The target was a DUF3280 domain-containing protein from Roseibium, or possibly one domain of it: MRGFIAALTSIAMMSAASAEGLRHGAKVAFLGLGFVDMSTEGAYNGVRADETERLALVERLVEQRFLDEGLMLVDLAPIENKLANIANPGQCYGCDIRFGQTLGADYAVAGSVHKISNLIVSMNLSVKDVRTGEILRAMAVDVRSNTDTSWRRGMTYILKNGVFRD

The starting binder was a nanobody (VHH) of 118 residues: QVKLEESGGGLVQAGGSLRLSCAASGSTLSSYDMGWFRQAPGKEREFVADIEWRTGTTYYADSVKGRFTIYRDNYKNTVYLQMNSLKPEDTAVYYCNAFDEDTFEDYWGQGTQVTVSS

Here is the predicted structure of the unmutated complex.
């Protein structure tokens, strides 16, 4: 029964900031995805190993898509220690822009995965212009299950329709 | 709306092979992931394999890697699942799934029974 999509609680935020696509050859600081476990199950059992592995798989999917689109990923080593102290680079009150500036990137990219329950996971990704601080692309989606397939499909949707849309 | 029709299920002995087919109609498939889930009695539906129509990229559940192969025929709008080295644990109703990457919607076939006897 498909009755569980009765109202997506997250709304895709349409980017209205740019009519142009991301520049070919531009430098991207992909700061990763935060994991925010809001579930009762997670509060009781902690973060599961499969969820840690799944986050890494989705991060690699993001990286590969940026490379496939002709952008360059900058090395995060210069900020590694500072980034390790950030629980969620997708909501860090401007740390993404400051890290992007330190790394010499043109774009700062970060997001998060919010586990609402084993049935509902929300994910988001944003792309910001490091020089202006402007959000160029942003999208969030809810997915119906906590599986490798659902997380992959959710991030693929964000990348195709939110970040790299025609 | 995409309509999906599965075929190719049946009874087979352990170690045998089957090929499932899922023909799609009613839409172009360029934005779709197409593939297969399965459901054994009393168990939740689980992912088996899918293929991104545009790129040909495939994904497999760990339990079927190396035994099952998914592939497509662009002219027939059909996805196939070649199932080799079948085990009794593969017994399930197999459902074709089409997931539209552009609209975030999916469609399901009615299912085809696969039964693997010892």
């Amino acid at each position: 029964m498909r009755g569980f999509i009765a109202a997506l609680t997250s709304i895709a935020m349409m980017s209205a900031a740019s009519a142009e696509g991301l520049r070919h050859g531009a430098k991207v600081a992909f700061l990763g995805l935060g994991f925010v476990d809001m579930s009762t199950e997670g509060a009781y059992n902690g973060v599961r190993a499969d969820e840690t592995e799944r986050l890494a798989l989705v991060e690699r999917l993001v990286e590969q898509r940026f490379l496939d689109e002709g952008l360059m990923l900058v090395d995060l080593a210069p900020i590694e220690n500072k980034l390790a102290n950030i629980a969620n680079p997708g909501q860090c009150y401007g740390c993404d822009i400051r890290f992007g500036q330190t790394l010499g990137a043109d774009y700062a990219v970060a997001g998060s995965v919010h586990k609402i329950s084993n049935l509902i996971v929300s994910m988001n990704l944003s792309v910001k212009d490091v020089r202006t601080g402007e959000i160029l692309r942003a999208m969030a989606v809810d997915v119906r299950s906590n599986t490798d397939t659902s997380w992959r499909r959710g991030m693929t949707y964000i990348l195709k329709n939110g970040v790299f849309r025609d | 709306q995409v309509k999906l029709e599965e075929s190719g299920g049946g009874l087979v002995q352990a170690g045998g092979s089957l090929r499932l087919s899922c023909a799609a109609s009613g839409s172009t498939l360029s934005s779709y992931d197409m593939g297969w889930f399965r459901q054994a009695p009393g168990k939740e539906r689980e992912f088996v394999a899918d293929i991104e129509w545009r790129t040909g990229t495939t994904y497999y559940a760990d339990s079927v890697k190396g035994r099952f192969t998914i592939y497509r025929d662009n002219y027939k709008n059909t996805v196939y699942l070649q199932m080799n080295s079948l085990k009794p644990e593969d017994t399930a109703v197999y459902y074709c799934n089409a997931f539209d990457e552009d609209t975030f919607e999916d469609y399901w076939g009615q299912g085809t029974q696969v039964t693997v006897s010892s």

The site comprised the target's helical residues Arg65, Thr149, Arg152, Arg153, Gly154, Thr156, Tyr157, Lys160 and Asn161, together with its strand residues Val141, Asp142 and Val143. Every structure and binding effect described here was computed rather than measured.

In round 1, the swap Tyr107Val in the binder's CDR3 loop ranked worse than the starting design and was dropped. It replaced a large aromatic side chain with a small branched one. Neither sequence could be placed on the target with confidence, so no contacts were available to explain the difference.

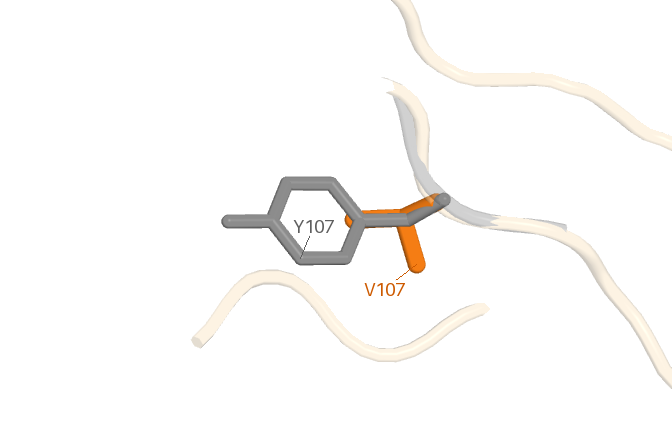
The Tyr107Val swap, with the old side chain gray and the new one orange; target residues, blue in the close-ups, are too distant to appear here. The close-ups each come from a single predicted structure, whose polar contacts are dashed; a bond that most other predictions lack is treated as absent in the text.

Round 2 introduced Asp33Phe in CDR1, and predicted affinity increased. The nanobody now adopted a confident pose, with the new ring resting against target Thr156. A larger, nonpolar side chain probably covered surface that the short aspartate could not reach. The variant became the best design so far.

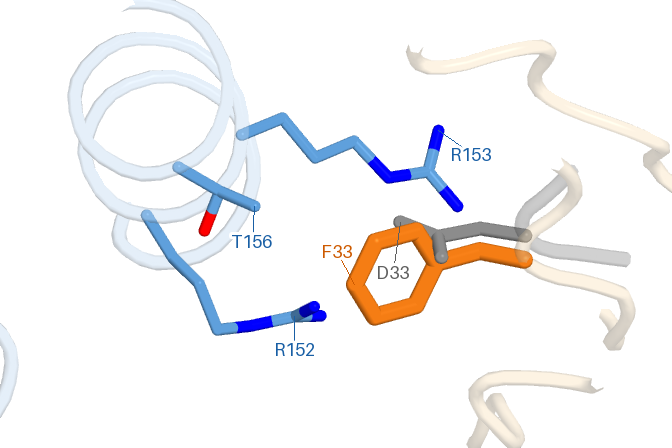
Asp33Phe beside target Arg152, Arg153 and Thr156.

With Asp106Ser in CDR3, round 3 gave a much lower predicted affinity. The aspartate had formed a salt bridge with target Arg153, whereas the serine variant had no reliable placement. Serine can form hydrogen bonds but carries no charge, so the result suggested that this design benefited from an acid near that arginine. Asp106 was retained.

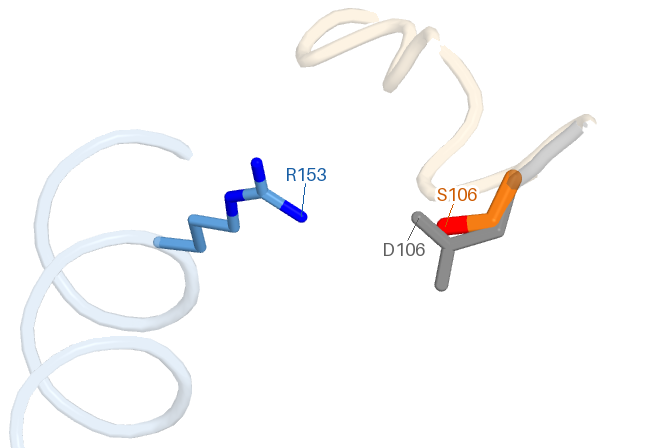
Asp106Ser and target Arg153, with the variant laid onto the earlier design's pose.

The CDR2 swap Asp50Leu, in round 4, underperformed by a wide margin in silico and was discarded. Binder Asp50 had made salt bridges with target Arg152 and Arg153, and with leucine the binding mode became uncertain. Leucine has a similar branched shape but cannot offset the charge of neighbouring arginines, which probably made them costly to bury.

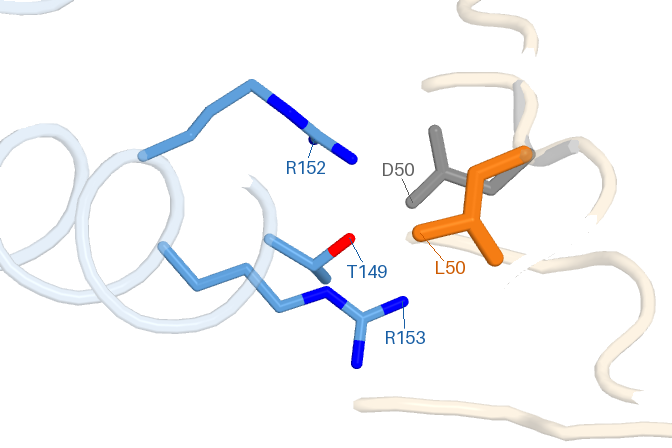
Asp50Leu overlaid on the earlier pose, near target Thr149, Arg152 and Arg153.

In round 5, Phe104Val in CDR3 was expected to give a far weaker binder. The phenylalanine had lain across target Val141, Val143, Arg153, Gly154 and Tyr157, a largely nonpolar patch where strand meets helix. Glycine, lacking a side chain, leaves room for a ring to approach a helix closely. Valine was probably too short to fill that space, and no dependable pose emerged. Phe104 stayed.

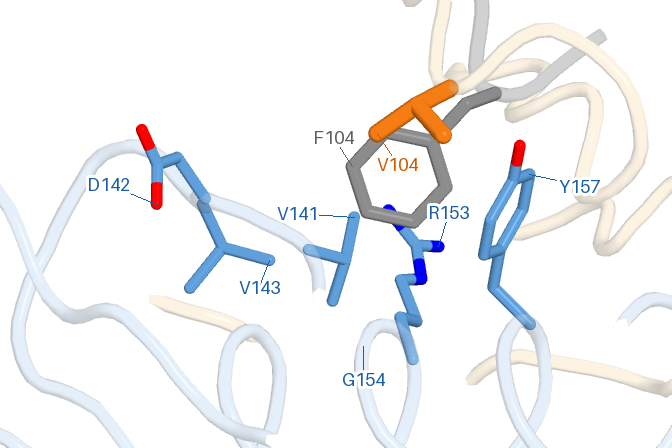
Phe104Val among target Val141, Asp142, Val143, Arg153, Gly154 and Tyr157.

Round 6 tested Asp102Glu in CDR3, and predicted affinity decreased sharply. Binder Asp102 had formed a salt bridge with target Lys160. Glutamate preserved the charge and added only a methylene group, yet the variant could not be positioned reliably. Side-chain length apparently mattered, either for the ion pair or for the shape of the loop, and the aspartate was kept.

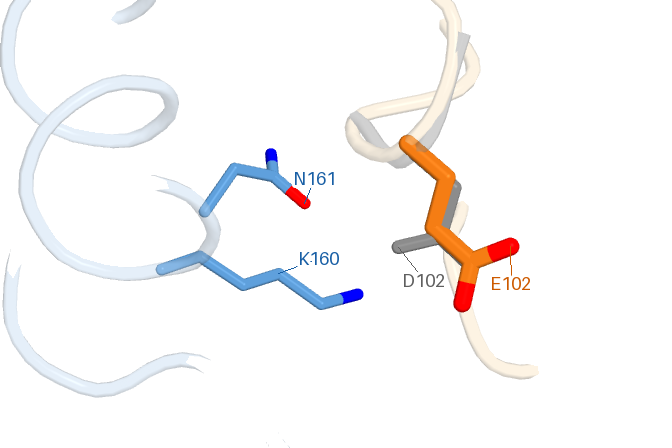
Asp102Glu placed on the earlier pose, with target Lys160 and Asn161.

Tyr59Asn, the CDR2 swap of round 7, ranked far worse than the best design so far and was set aside. The tyrosine had packed against target Arg152, and its replacement left the complex poorly defined. An aromatic ring offers arginine a broad, flat surface, which the small amide of asparagine presumably could not supply.

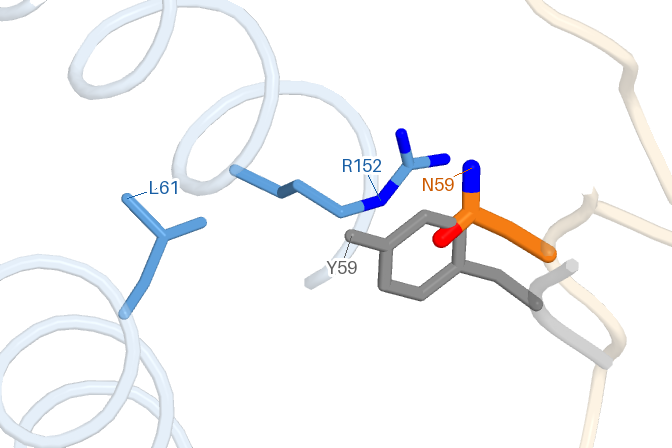
Tyr59Asn with target Leu61 and Arg152.

In round 8, Phe99Glu in CDR3 lowered predicted affinity and was not carried forward. The ring had been in contact with target Arg153. Although glutamate could in principle pair with an arginine, the variant had no clear pose. This suggested that binder position 99 was better served by nonpolar packing than by an opposite charge.

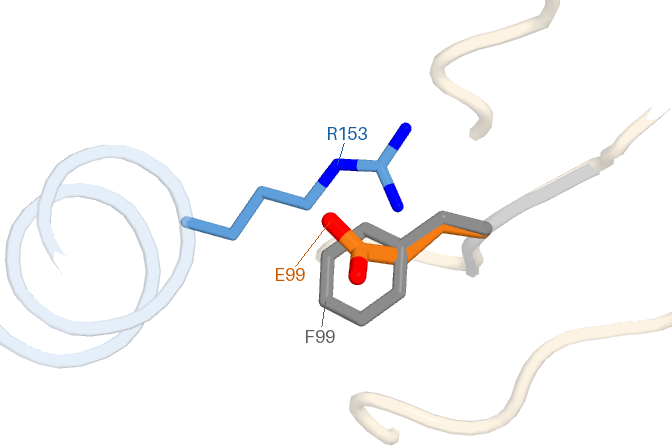
Phe99Glu superimposed on the earlier pose, next to target Arg153.

Round 9 made the swap Phe99Tyr, which underperformed heavily in silico. The ring that had touched target Arg153 was still present, but with a hydroxyl added the nanobody no longer docked with confidence. The position may have been too confined for the longer side chain, or unable to satisfy a buried polar group. The best design so far still carried only Asp33Phe.

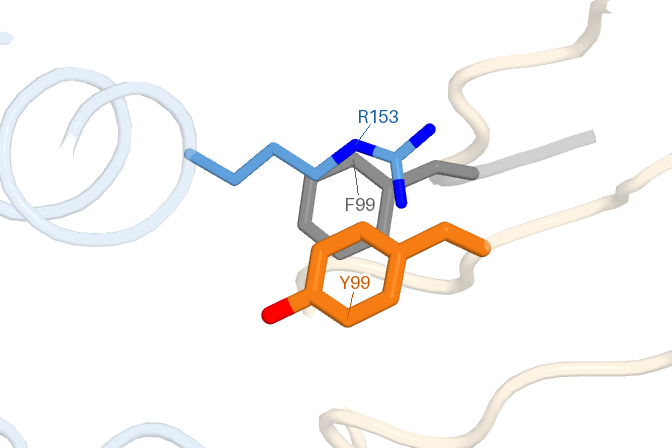
Phe99Tyr beside target Arg153.

For Glu101Trp in CDR3, tested in round 10, predicted affinity was far lower. Binder Glu101 had packed against target Lys160 and made a backbone hydrogen bond to target Asn161. Tryptophan removed a negative charge beside the lysine and added considerable bulk, and either change could have accounted for the loss of a credible pose. The swap was rejected.

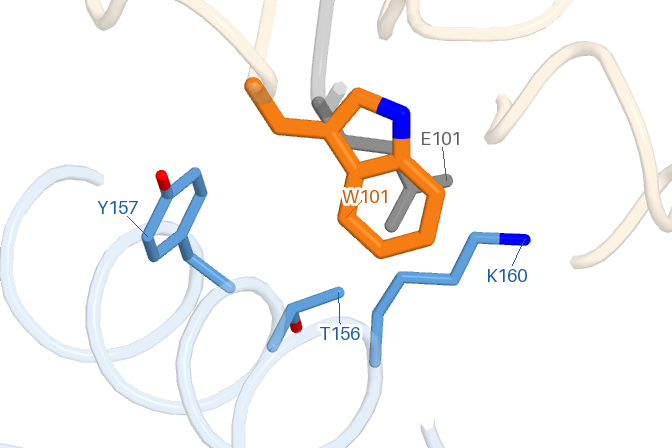
Glu101Trp near target Thr156, Tyr157 and Lys160.

Round 11 introduced Asp50Pro in CDR2, and the variant ranked about level with the best design so far. The salt bridges from this position to target Arg152 and Arg153 were gone, and the nanobody took up a different pose in which proline touched target Leu119. The tie therefore seemed to reflect an alternative binding mode, and did not show that the aspartate was dispensable in the earlier one. Asp50 was kept.

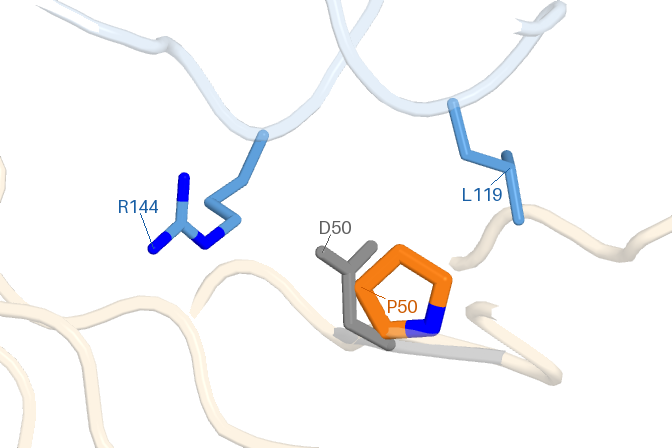
Asp50Pro with target Leu119 and Arg144, the old binder laid onto the new pose.

In round 12, Phe33Glu in CDR1 left predicted affinity essentially unchanged. Packing against target Thr156 gave way to salt bridges with target Arg152 and Arg153, while binder Glu101 lost its packing against target Lys160. The gains and losses apparently balanced. Because glutamate matched a residue that had outranked aspartate, reach may have mattered more here than aromatic character. Phe33 remained in place.

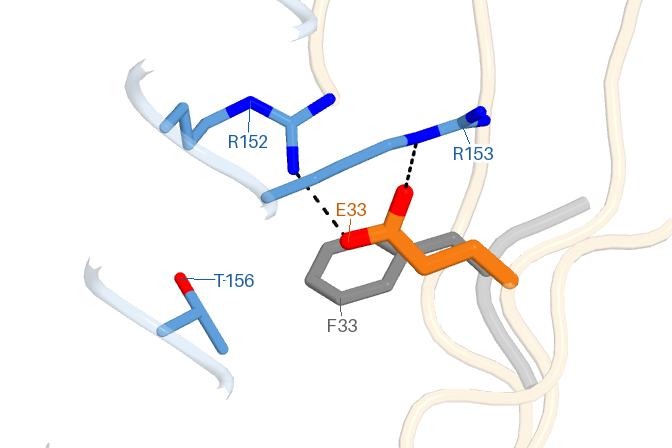
Phe33Glu alongside target Arg152, Arg153 and Thr156.

The round 13 swap, Thr103Arg in CDR3, outperformed the best design so far in silico. Neither threonine nor arginine made a persistent contact with the target, and the only accompanying change was that binder Phe104 stopped touching target Arg153. The contacts did not explain the gain. Arg103 was carried forward together with Phe33.

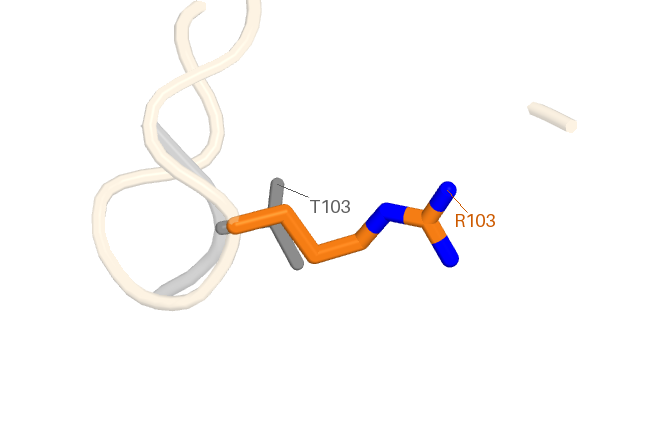
Thr103Arg, with no target residue near enough to be drawn.

On this new background, round 14 tested Phe104Ile, which ranked far worse and was dropped. The ring had covered target Val141, Val143, Gly154 and Tyr157, while the isoleucine variant lacked a trustworthy pose. Isoleucine is larger than valine and strongly hydrophobic, so nonpolar character alone appeared insufficient. The patch probably called for the size and flatness of a ring.

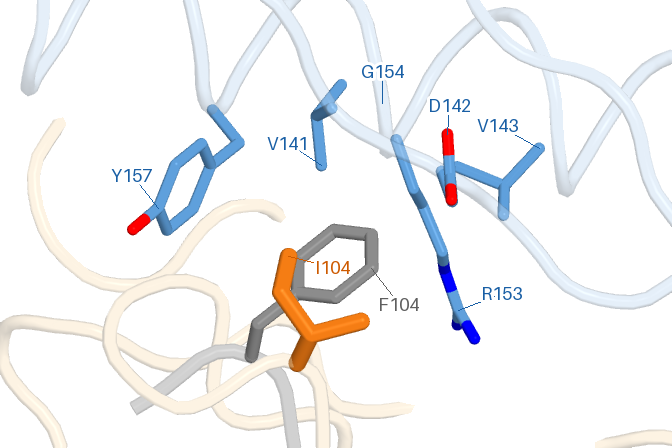
Phe104Ile among target Val141, Asp142, Val143, Arg153, Gly154 and Tyr157.

Phe104Glu followed in round 15, with a large decrease in predicted affinity. The same packing across the target's strand and helix was at stake, and again no convincing complex formed. A carboxylate is costly to strip of water against valines, and nearby target Asp142 may also have repelled it. The binder kept its phenylalanine.

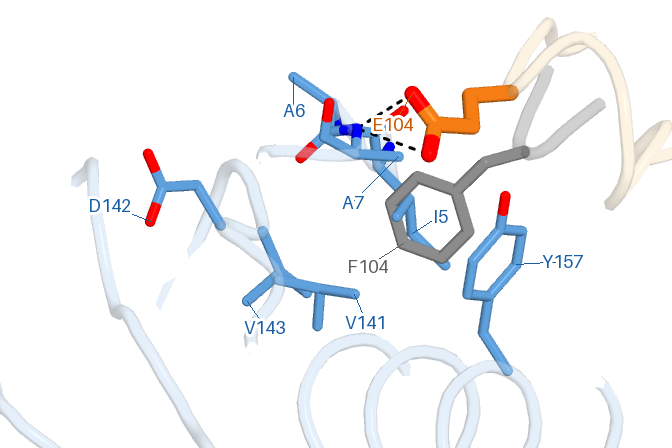
Phe104Glu with target Ile5, Ala6, Ala7, Val141, Asp142, Val143 and Tyr157.

In round 16, the Glu101Phe variant was expected to be a much weaker binder. In the best design so far, Glu101 had packed against target Thr156, Tyr157 and Lys160, with hydrogen bonds to the threonine and the tyrosine's backbone and a salt bridge to the lysine. Phenylalanine instead lay against target Arg153, Gly154 and Tyr157, and binder Phe33 gained contact with that arginine. The new packing apparently did not repay the lost polar interactions, and Glu101 was retained.

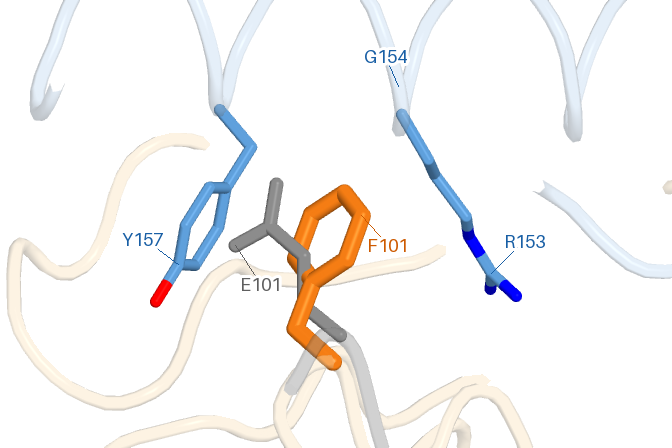
Glu101Phe with target Arg153, Gly154 and Tyr157, the old binder laid onto the new pose.

Round 17 made the CDR3 swap Phe99Leu, and predicted affinity was higher. Leucine preserved the packing against target Arg153, and binder Phe33 and Phe104 now touched that arginine too. In exchange, binder Glu101 lost its packing with target Thr156 and its salt bridge to target Lys160, and binder Asp106 lost its salt bridge to target Arg153. A smaller nonpolar residue may have let the loops close more snugly around the arginine, consistent with the poorer results for tyrosine and glutamate. The swap was adopted.

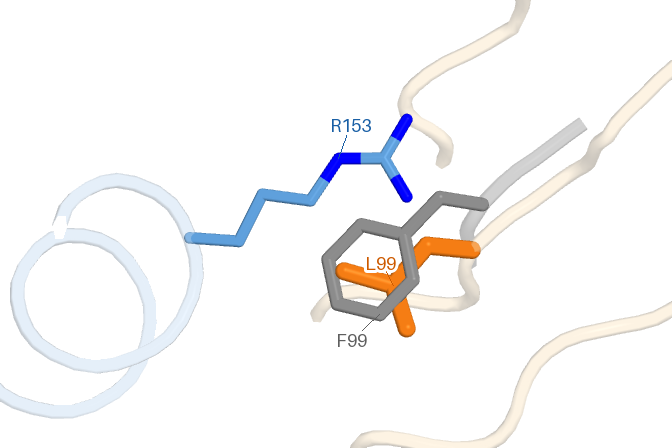
Phe99Leu next to target Arg153.

The best design overall combined Asp33Phe, Phe99Leu and Thr103Arg. It ranked far better than the starting nanobody, and its interface was predicted with moderate confidence. Its sequence was: QVKLEESGGGLVQAGGSLRLSCAASGSTLSSYFMGWFRQAPGKEREFVADIEWRTGTTYYADSVKGRFTIYRDNYKNTVYLQMNSLKPEDTAVYYCNALDEDRFEDYWGQGTQVTVSS

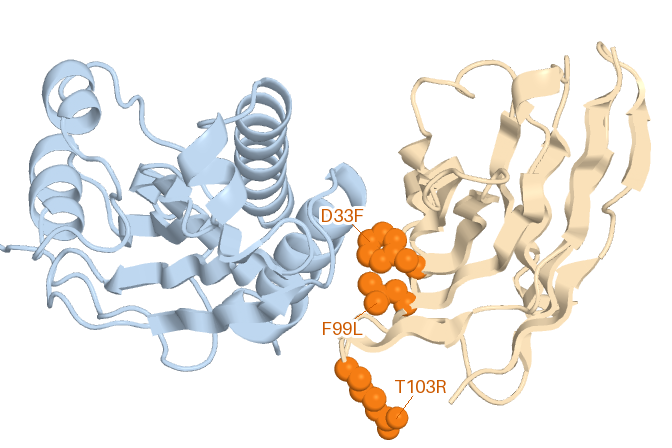
The whole final complex, with the target pale blue, the binder pale orange and the side chains that differ from the start shown as orange spheres.

Taken together, the predictions favored a binder that met the target's basic helix with both acids and nonpolar packing, and covered the adjoining hydrophobic patch with a ring. Binder Phe104 supplied that ring, over target Val141, Val143, Gly154 and Tyr157. Binder Asp50 paired with target Arg152 and Arg153, while binder Asp102 and Glu101 engaged target Lys160. The packing came from binder Tyr59 on target Arg152 and a compact leucine at binder position 99 on target Arg153. Position 33 favored a side chain longer than aspartate, with phenylalanine and glutamate about equal, and position 103 favored arginine over threonine for reasons that remained unclear. Other features went untested: binder framework residue Phe47 touched target Thr149, binder Asn97 hydrogen-bonded to target Arg153, and binder Arg54 sat near target Arg65, a possible source of repulsion.

The predictions disfavored smaller aliphatic or acidic residues at binder position 104, bulky aromatics at 101, polar or charged groups at 99, asparagine at 59 and a longer acid at 102. They also disfavored leucine at 50 and serine at 106, although the Asp106 salt bridge was absent from the final complex. Opposite charge alone was not a sufficient guide on this basic surface, where the favored side chains also appeared to match each position in length and shape.